# A nanobody against PRTRC system protein C: notes along the interface

## The target and its site

The target was PRTRC system protein C from Marinobacterium; the sequence used may be one domain of it. The binder was a nanobody, a single antibody domain that reaches its target mainly through three loops, CDR1, CDR2 and CDR3. Residues in both chains are numbered sequentially from the first one shown.

Target sequence: MNRIFAIGTLTEIPDPAPLGSLQDAYELLAQRFPQIRHSAVFESDAVAVDESTVRYTIPLPVMKTNG

Starting nanobody: QVQLQESGGGLVQPGGSLRLSCAASGDTSKDILYGWYRQSPGKQRELVATILTEDAAYHVYSVKGRFTISRENAKNAWYLQMNSLKPEDTGVYYCHAVDSSLRQSWGQGTQVTVSS

This is the structural model for those sequences.
Amino acid sequence: MNRIFAIGTLTEIPDPAPLGSLQDAYELLAQRFPQIRHSAVFESDAVAVDESTVRYTIPLPVMKTNG
Amino acid sequence: QVQLQESGGGLVQPGGSLRLSCAASGDTSKDILYGWYRQSPGKQRELVATILTEDAAYHVYSVKGRFTISRENAKNAWYLQMNSLKPEDTGVYYCHAVDSSLRQSWGQGTQVTVSS
């Protein structure tokens, strides 16, 4: 099964570590997307999007809104 | 903020090939995700492919094996190589960039028409 990730409105982010663990992928994504640094993702969060692909949604933490 | 311009669209017969290019102007040093989307008349804009800045890429199922997203190491351009084109690939293709603050930039679109 291939992994893709969702962060906010971006729902098809490629897996940066296809040979690694889910945690490996998350850590690489957090380097690029600092908004998820204090979030989490688990194998049980997988949602099938087609016959060969699952999506993991990485929640954005609660943040203050500044104008 | 970057400004994006597509090129490479046109009219092609089924089975043909096109290569779309997206040129970015402005500061691309914060960009983290690039993509290509398409829109047929009367439909919503849909994703075609995305690429992270370290060469991880995703292609939607309908184009997998036929289309390839890529980026140039200079960081100011990315491409969509489209092979084995079908009439259902007809639409306006938009390039897309996302920066580290999750700001999105869009091109103006280039028409791709696959017709005999």

The site centred on a loop of the target running from Ile7 to Pro16, with Arg32, Phe33 and Gln35 beside it. Much of this surface was greasy: Leu10, Ile13, Pro14, Pro16 and Phe33. Two charges stood out, the negative Glu12 and the positive Arg32.

In the starting design, CDR2 covered most of the loop. The binder's Leu52 packed against the target's Ile13, Pro14 and Pro16, Tyr58 lay against Ile4, Glu12 and Pro14, and Glu54 formed a salt bridge with Arg32. CDR1 supplied Ile32, against Arg32 and Phe33. CDR3 supplied Val98 on Leu10, Leu102 on Phe33 and Gln35, and Gln104, hydrogen-bonded to Thr9.

Every structure and every ranking below is a computed prediction, not a measurement, and could be wrong.

## CDR2 against the target's prolines

The first variant carried three substitutions: asparagine in place of Ile51, tyrosine in place of Leu52, and proline in place of Ser100. In the baseline, Ile51 made only slight contact with the target's Pro14, Leu52 packed on Ile13, Pro14 and Pro16, and the backbone of Ser100 hydrogen-bonded to Gln35. The variant ranked worse, so the starting design remained the baseline. Tyr52 kept the two prolines, added Arg32 and hydrogen-bonded to the backbone of Pro14, while Pro100 kept its backbone bond. Asn51 touched nothing steadily, and the binder's Thr50 lost its hydrogen bond to the backbone of Glu12. That lost bond may have contributed, but the three changes cannot be separated.

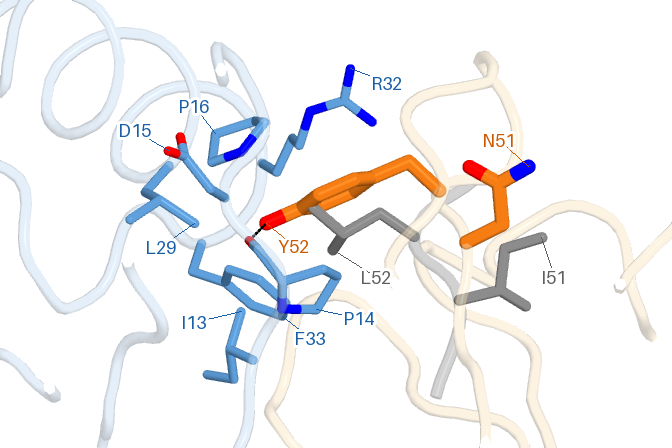
Close-up of asparagine in place of Ile51 and tyrosine in place of Leu52, with old side chains gray, new ones orange, and the target's residues, including Ile13, Pro14, Pro16 and Arg32, blue. Dashes in these pictures mark polar contacts in a single prediction; the discussion ignores those that don't recur across predictions.

The next variant made a single substitution, glycine in place of Ala56. This small CDR2 residue lay lightly against the target's Pro14, Asp15 and Pro16. The variant scored far below the baseline, which was kept. The model could not place it reliably, so there were no new contacts to read. Glycine lacks alanine's methyl group and makes a chain more flexible, and either could have weakened the predicted fit.

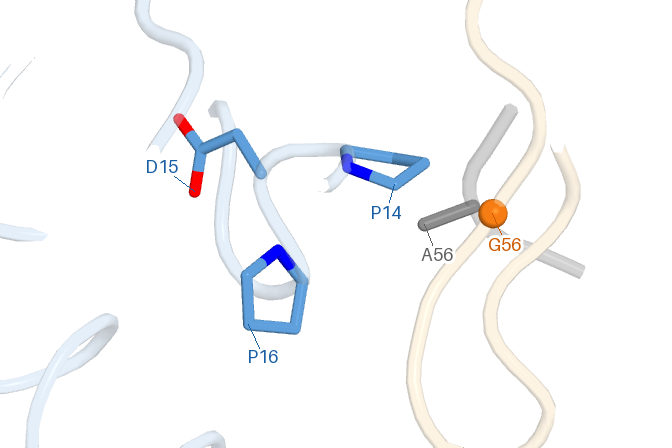
Close-up of glycine in place of Ala56, the variant laid onto the earlier design's pose, with the target's Pro14, Asp15 and Pro16.

A further variant combined valine in place of Thr50, valine in place of Ala56, and histidine in place of Tyr58. Thr50 had packed on the target's Pro14 and hydrogen-bonded to the backbone of Glu12; Ala56 touched the prolines lightly; Tyr58 packed on Ile4, Glu12 and Pro14. The variant ranked lower, and the baseline stood. Val56 now packed on Pro14 and Pro16, and His58 held its predecessor's contacts and added a hydrogen bond to Glu12. Against that, Val50 could not replace threonine's hydrogen bond, and the binder's Glu54 lost its salt bridge with Arg32. Extra greasy contact probably did not make up for those polar losses, though no single substitution can be blamed.

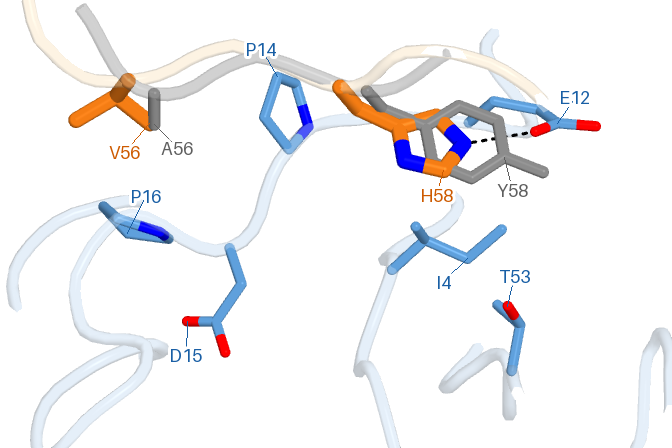
Close-up of valine in place of Ala56 and histidine in place of Tyr58, with the target's Ile4, Glu12, Pro14 and Pro16 among the residues drawn.

## Around Arg32 and Phe33

Attention moved to CDR1, with aspartate in place of Leu33. The leucine had made light contact with the target's Leu10, Ile13 and Pro14. The variant scored level with the baseline, which was retained. Asp33 formed a salt bridge with Arg32, in a pose that differed from the earlier one. A new charge pairing may have offset the loss of a greasy side chain, but the shifted pose makes a direct comparison uncertain.

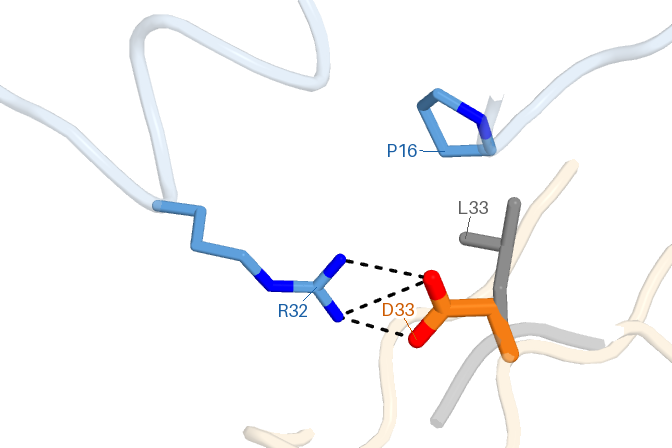
Close-up of aspartate in place of Leu33, the old binder laid onto the new pose, with the target's Pro16 and Arg32.

The next variant placed arginine in place of Leu52, valine in place of Thr53, and phenylalanine in place of Leu102. Leu52 sat on the target's Ile13, Pro14 and Pro16, Thr53 just reached Arg32, and Leu102 packed on Phe33 and Gln35. This variant ranked far worse and was not carried forward. No trustworthy placement emerged, so the fate of each contact is unknown. One plausible factor is Arg52, which would bring a positive charge to a greasy patch near the target's own Arg32; the other two changes could matter as much.

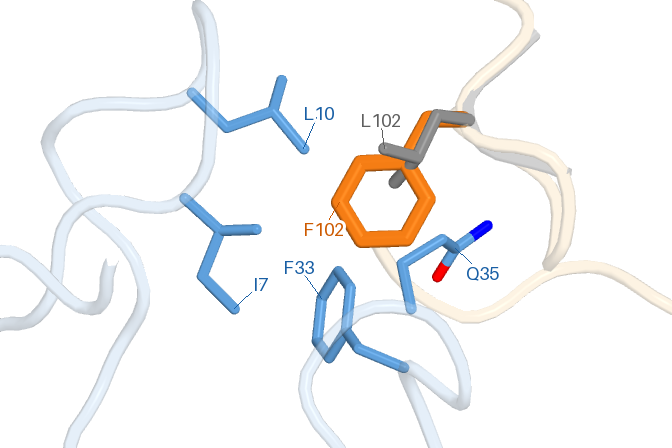
Close-up of phenylalanine in place of Leu102, the variant laid onto the earlier design's pose, with the target's Ile7, Leu10, Phe33 and Gln35.

Then came aspartate in place of Glu54, alone. Glu54 packed on the target's Arg32 and formed a salt bridge with it. The variant scored far below the baseline, which was unchanged. Again the model gave no dependable pose. Aspartate has the same charge on a shorter side chain, so it may not have reached Arg32 from this position, though without a pose that remains a guess.

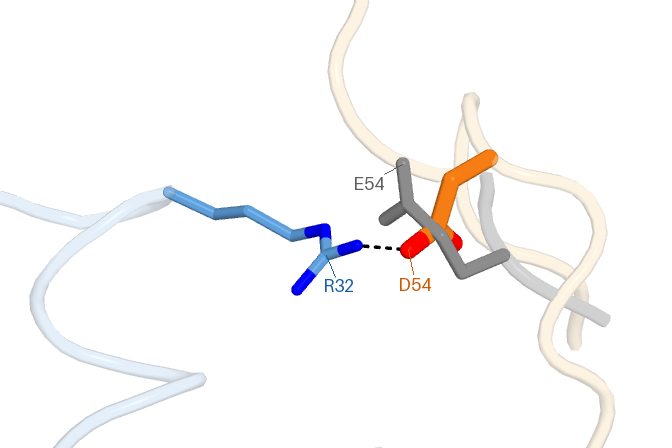
Close-up of aspartate in place of Glu54, with the target's Arg32.

## Between Arg32 and Glu12

Another triple variant had valine in place of Ile32, aspartate in place of Thr53, and arginine in place of Tyr58. Ile32 packed on the target's Arg32 and Phe33, Thr53 only brushed Arg32, and Tyr58 lay on Ile4, Glu12 and Pro14. The variant ranked better than the baseline and replaced it, so all three substitutions were carried forward. Val32 kept both contacts. Asp53 formed a salt bridge with Arg32, while Glu54 gave up its own. Arg58 stayed on Ile4 and Pro14 and formed a salt bridge with Glu12. The binder's Leu102 also gained Ile7 and Leu60. Placing opposite charges against both Arg32 and Glu12 probably helped, but the gain belongs to the group.

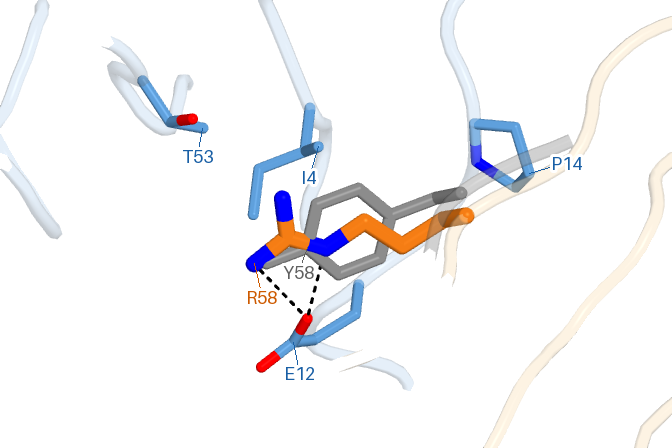
Close-up of arginine in place of Tyr58, with the target's Ile4, Glu12, Pro14 and Thr53.

From this new baseline, phenylalanine was put in place of Leu33, which now packed on the target's Ile13. The variant ranked about the same, and the baseline was kept. Phe33 of the binder spread over the target's Leu10, Ile13, Pro14 and Phe33, and the binder's Leu52 regained Ile13, but Thr50 lost its packing on Pro14. The larger aromatic ring covered more greasy surface, and the lost contact nearby may have cancelled the benefit.

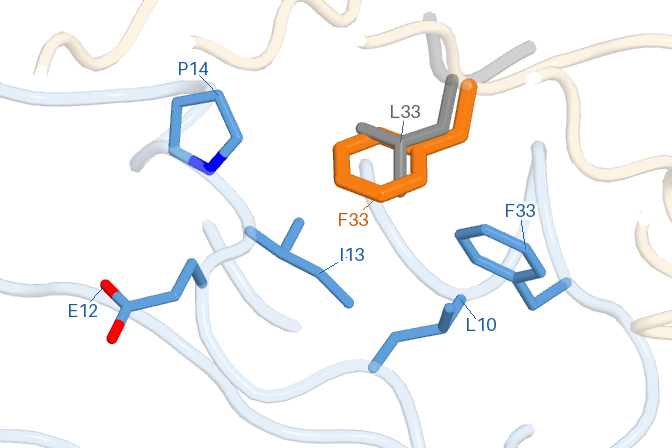
Close-up of phenylalanine in place of Leu33, with the target's Leu10, Ile13, Pro14 and Phe33 among the residues drawn.

The following variant had asparagine in place of Glu54. Since Asp53 had taken over the salt bridge with Arg32, Glu54 had no steady contact with the target. The variant scored far above the baseline and became the new one, with Asn54 carried forward. The side chain of Asn54 hydrogen-bonded to the backbone of the target's Pro16. An idle acid had given way to a neutral side chain with a polar partner, which is the likeliest reason for the large predicted gain.

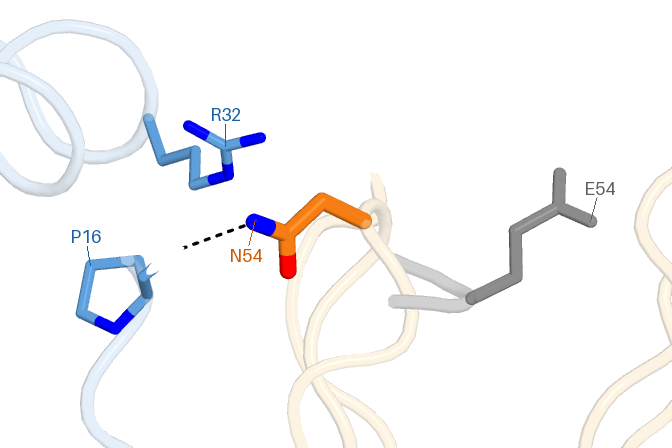
Close-up of asparagine in place of Glu54, the old binder laid onto the new pose, with the target's Pro16 and Arg32.

## Along CDR2, with Val98 at its side

Three substitutions came together next: proline in place of Ala57, lysine in place of Arg58, and leucine in place of Val98. Ala57 touched the target's Pro14 lightly, Arg58 packed on Ile4, Glu12 and Pro14 with a salt bridge to Glu12, and Val98 packed on Leu10. The variant ranked far lower and was dropped. The model settled on no reliable pose. Proline restricts the backbone, which might have disturbed CDR2, but nothing here separates it from the other two changes.

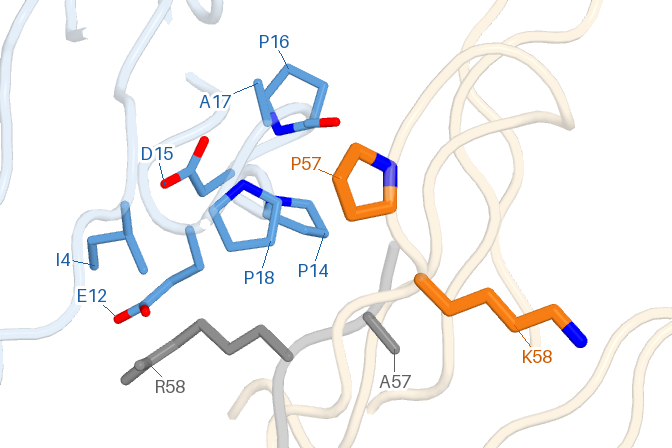
Close-up of proline in place of Ala57 and lysine in place of Arg58, the variant laid onto the earlier design's pose, with the target's Ile4, Glu12, Pro14 and Pro16 among the residues drawn.

Leucine in place of Ile51 was a subtler change, swapping one greasy side chain for another of equal size but different shape. Ile51 had only a slight contact with the target's Pro14. The variant nonetheless scored far below the baseline, which stayed. Leu51 kept that slight contact. Elsewhere the binder's Leu52 gained packing on Arg32 and Asp55 a salt bridge with it, but Asn54 lost its hydrogen bond to the backbone of Pro16. That loss is a likely part of the drop; the direct contacts of residue 51 do not explain it.

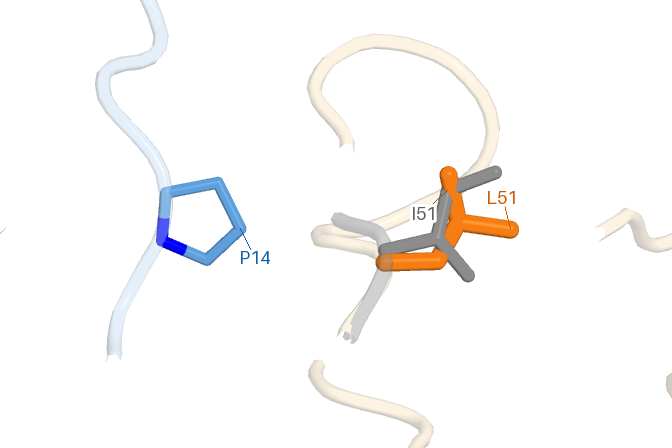
Close-up of leucine in place of Ile51, with the target's Pro14.

Glutamine in place of Asn54 tested the same amide group on a longer side chain. Asn54 hydrogen-bonded to the backbone of the target's Pro16. The variant ranked worse, leaving the baseline as it was. Gln54 found no steady partner, and the binder's Asp53 lost its packing on Arg32. The extra length probably did not suit the spot that asparagine had filled.

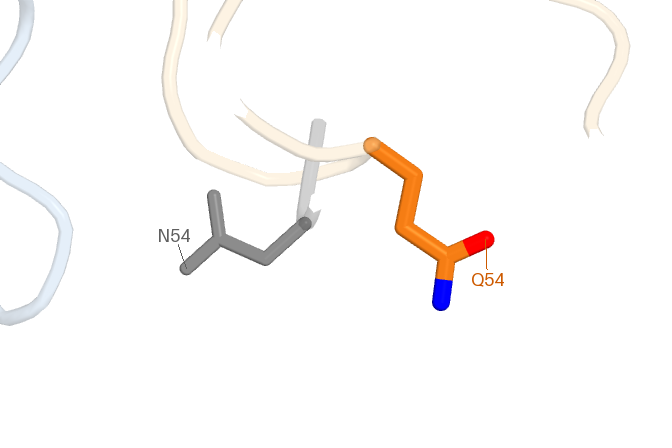
Close-up of glutamine in place of Asn54, the old binder laid onto the new pose, with no target residue close enough to be drawn.

## Gln104 in CDR3

At the other side of the interface, serine was placed in place of Gln104, which hydrogen-bonded to the target's Thr9 and packed on Leu10. The variant scored about level with the baseline, which was kept. Ser104 made no steady contact with the target. The glutamine's contacts therefore seem to have added little to the predicted binding.

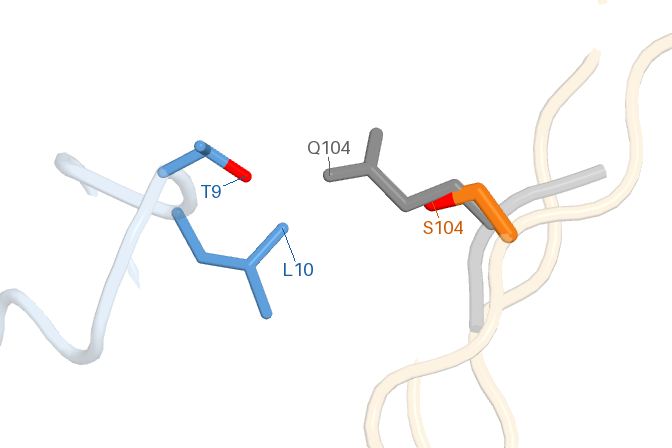
Close-up of serine in place of Gln104, with the target's Thr9 and Leu10.

Leucine was then tried in place of the same Gln104, giving up the same bond to Thr9 and the same packing on Leu10. This variant ranked below the baseline and was set aside. Leu104 also touched nothing steadily. Since serine had lost those contacts too, they cannot be the whole story; a bulkier, greasy side chain with no partner may be less welcome here than a small polar one.

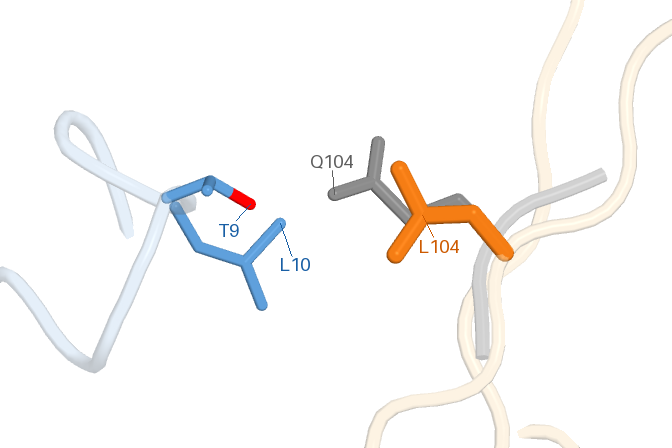
Close-up of leucine in place of Gln104, with the target's Thr9 and Leu10.

## The middle of CDR2 and its charged end

Three neighbours changed at once in the next variant: proline in place of Leu52, glutamate in place of Asp53, and glycine in place of Asn54. Leu52 packed on the target's Pro14 and Pro16, Asp53 held Arg32 through packing and a salt bridge, and Asn54 hydrogen-bonded to the backbone of Pro16. The variant scored far below the baseline, which was retained. No dependable pose was found. Glycine has no side chain with which to make asparagine's bond, a probable part of the loss, but the share of each substitution is unknown.

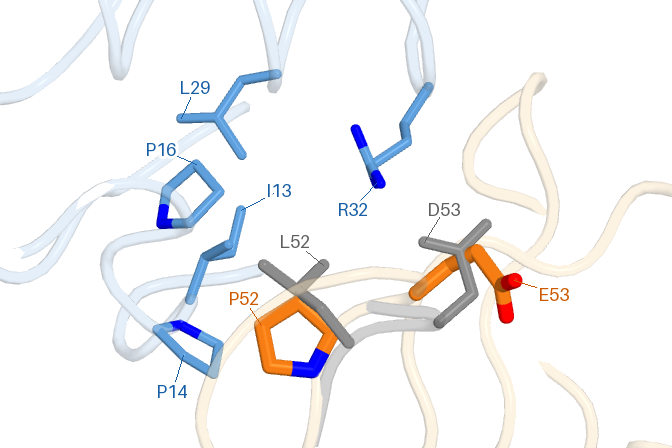
Close-up of proline in place of Leu52 and glutamate in place of Asp53, the variant laid onto the earlier design's pose, with the target's Ile13, Pro14, Pro16 and Arg32 among the residues drawn.

Histidine in place of Ile51 returned to the residue that only grazed the target's Pro14. The variant ranked far worse, and the baseline held. His51 had no steady contact with the target. Losing so slight a contact hardly accounts for so large a drop, and the contacts offer no fuller explanation.

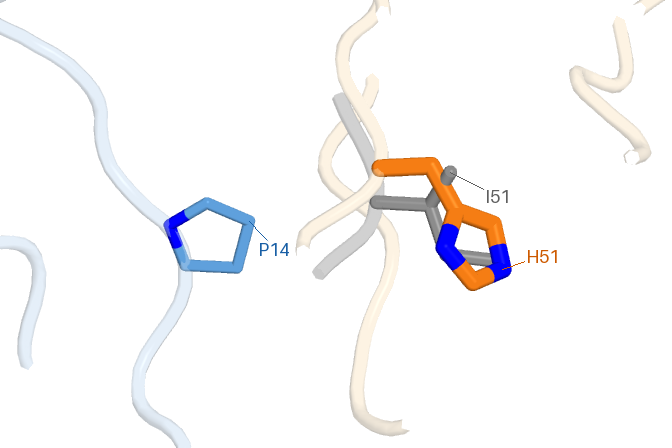
Close-up of histidine in place of Ile51, with the target's Pro14.

Another variant joined isoleucine in place of Leu52, lysine in place of Arg58, and alanine in place of Ser100. Leu52 covered the target's Pro14 and Pro16, Arg58 packed on Ile4, Glu12 and Pro14 and paired with Glu12, and the backbone of Ser100 hydrogen-bonded to Gln35. The variant ranked far below the baseline and was not adopted. Ile52 kept only Pro14, Lys58 held no steady contact, and the binder's Asp53 lost its packing on Arg32. Ala100 kept its backbone bond. The shrinking contact across CDR2 fits the poor result, without showing which substitution mattered most.

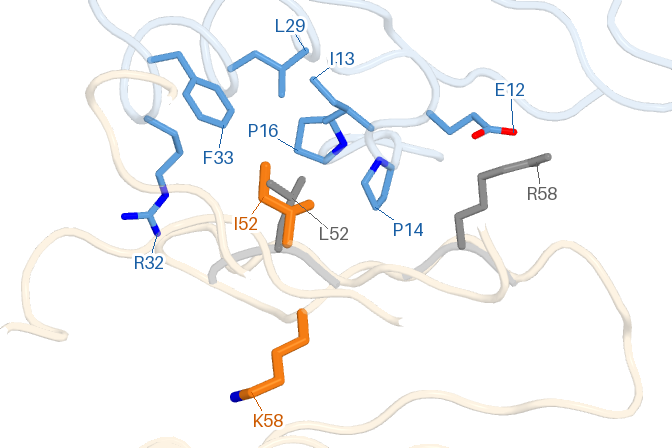
Close-up of isoleucine in place of Leu52 and lysine in place of Arg58, with the target's Glu12, Pro14, Pro16 and Arg32 among the residues drawn.

Tyrosine in place of Arg58 restored the starting design's residue within the improved baseline. Arg58 packed on the target's Ile4, Glu12 and Pro14 and formed a salt bridge with Glu12. The variant scored much the same, and the baseline kept its arginine. Tyr58 made all the same packing contacts without the salt bridge. Packing by a large side chain may therefore count for more here than the charge pairing.

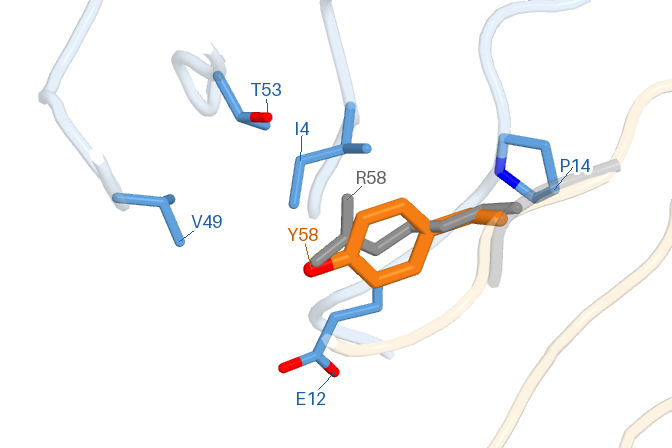
Close-up of tyrosine in place of Arg58, with the target's Ile4, Glu12, Pro14 and Thr53 among the residues drawn.

## The final design

The best design overall was the baseline that gained Asn54. It differed from the start by valine in place of Ile32, aspartate in place of Thr53, asparagine in place of Glu54, and arginine in place of Tyr58. It ranked far better than the starting design, and its interface was predicted with confidence.

Final nanobody: QVQLQESGGGLVQPGGSLRLSCAASGDTSKDVLYGWYRQSPGKQRELVATILDNDAARHVYSVKGRFTISRENAKNAWYLQMNSLKPEDTGVYYCHAVDSSLRQSWGQGTQVTVSS

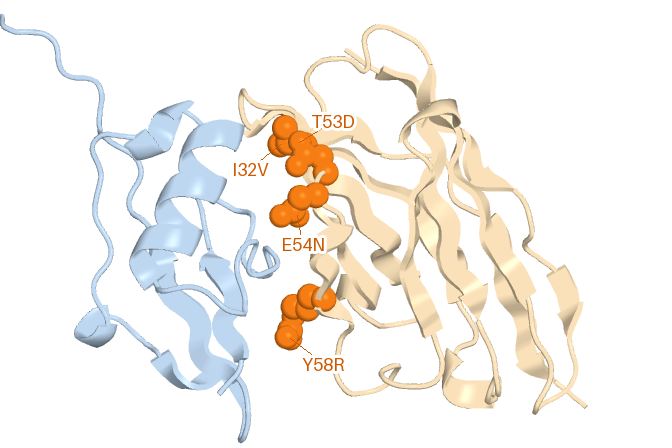
The whole final complex, target pale blue and binder pale orange, with the side chains that differ from the start shown as orange spheres.

## What this target wants from a binder

The predictions favored a binder whose CDR2 covers the target's Pro14 and Pro16 while meeting the polar groups around them. Position 54 gave the clearest lesson. Once Asp53 had taken over Arg32, asparagine at 54 did far better than glutamate, and glutamine did worse than asparagine. A short, neutral amide is the side chain to keep there.

At position 53, an acid suits the positive Arg32. Aspartate arrived in a group that ranked better, so its own share is unproven, and glutamate was tried only within a group that failed. At position 58, the predictions favored a large side chain that packs on Ile4, Glu12 and Pro14; arginine and tyrosine served about equally. Lysine appeared only in two failing groups, which is reason for caution, not a verdict.

Position 51 is best left as isoleucine, since leucine and histidine each ranked far worse, for reasons its contacts barely show. Alanine is the safer choice at 56: glycine alone did far worse, and valine was tested only in a losing group. Leucine at 52 rests on the prolines, and every group that replaced it lost ground, although no replacement was tested alone.

CDR1 and CDR3 complete the greasy contact: valine at 32 against Arg32 and Phe33, Val98 on Leu10, and Leu102 reaching Ile7, Phe33 and Leu60. Position 33 was forgiving, with leucine, aspartate and phenylalanine ranking about level in the designs where they were compared. Position 104 accepted serine as readily as glutamine, but leucine is best avoided. At position 100, the bond to Gln35 comes from the backbone and persisted with proline or alanine, though both were tried only in losing groups.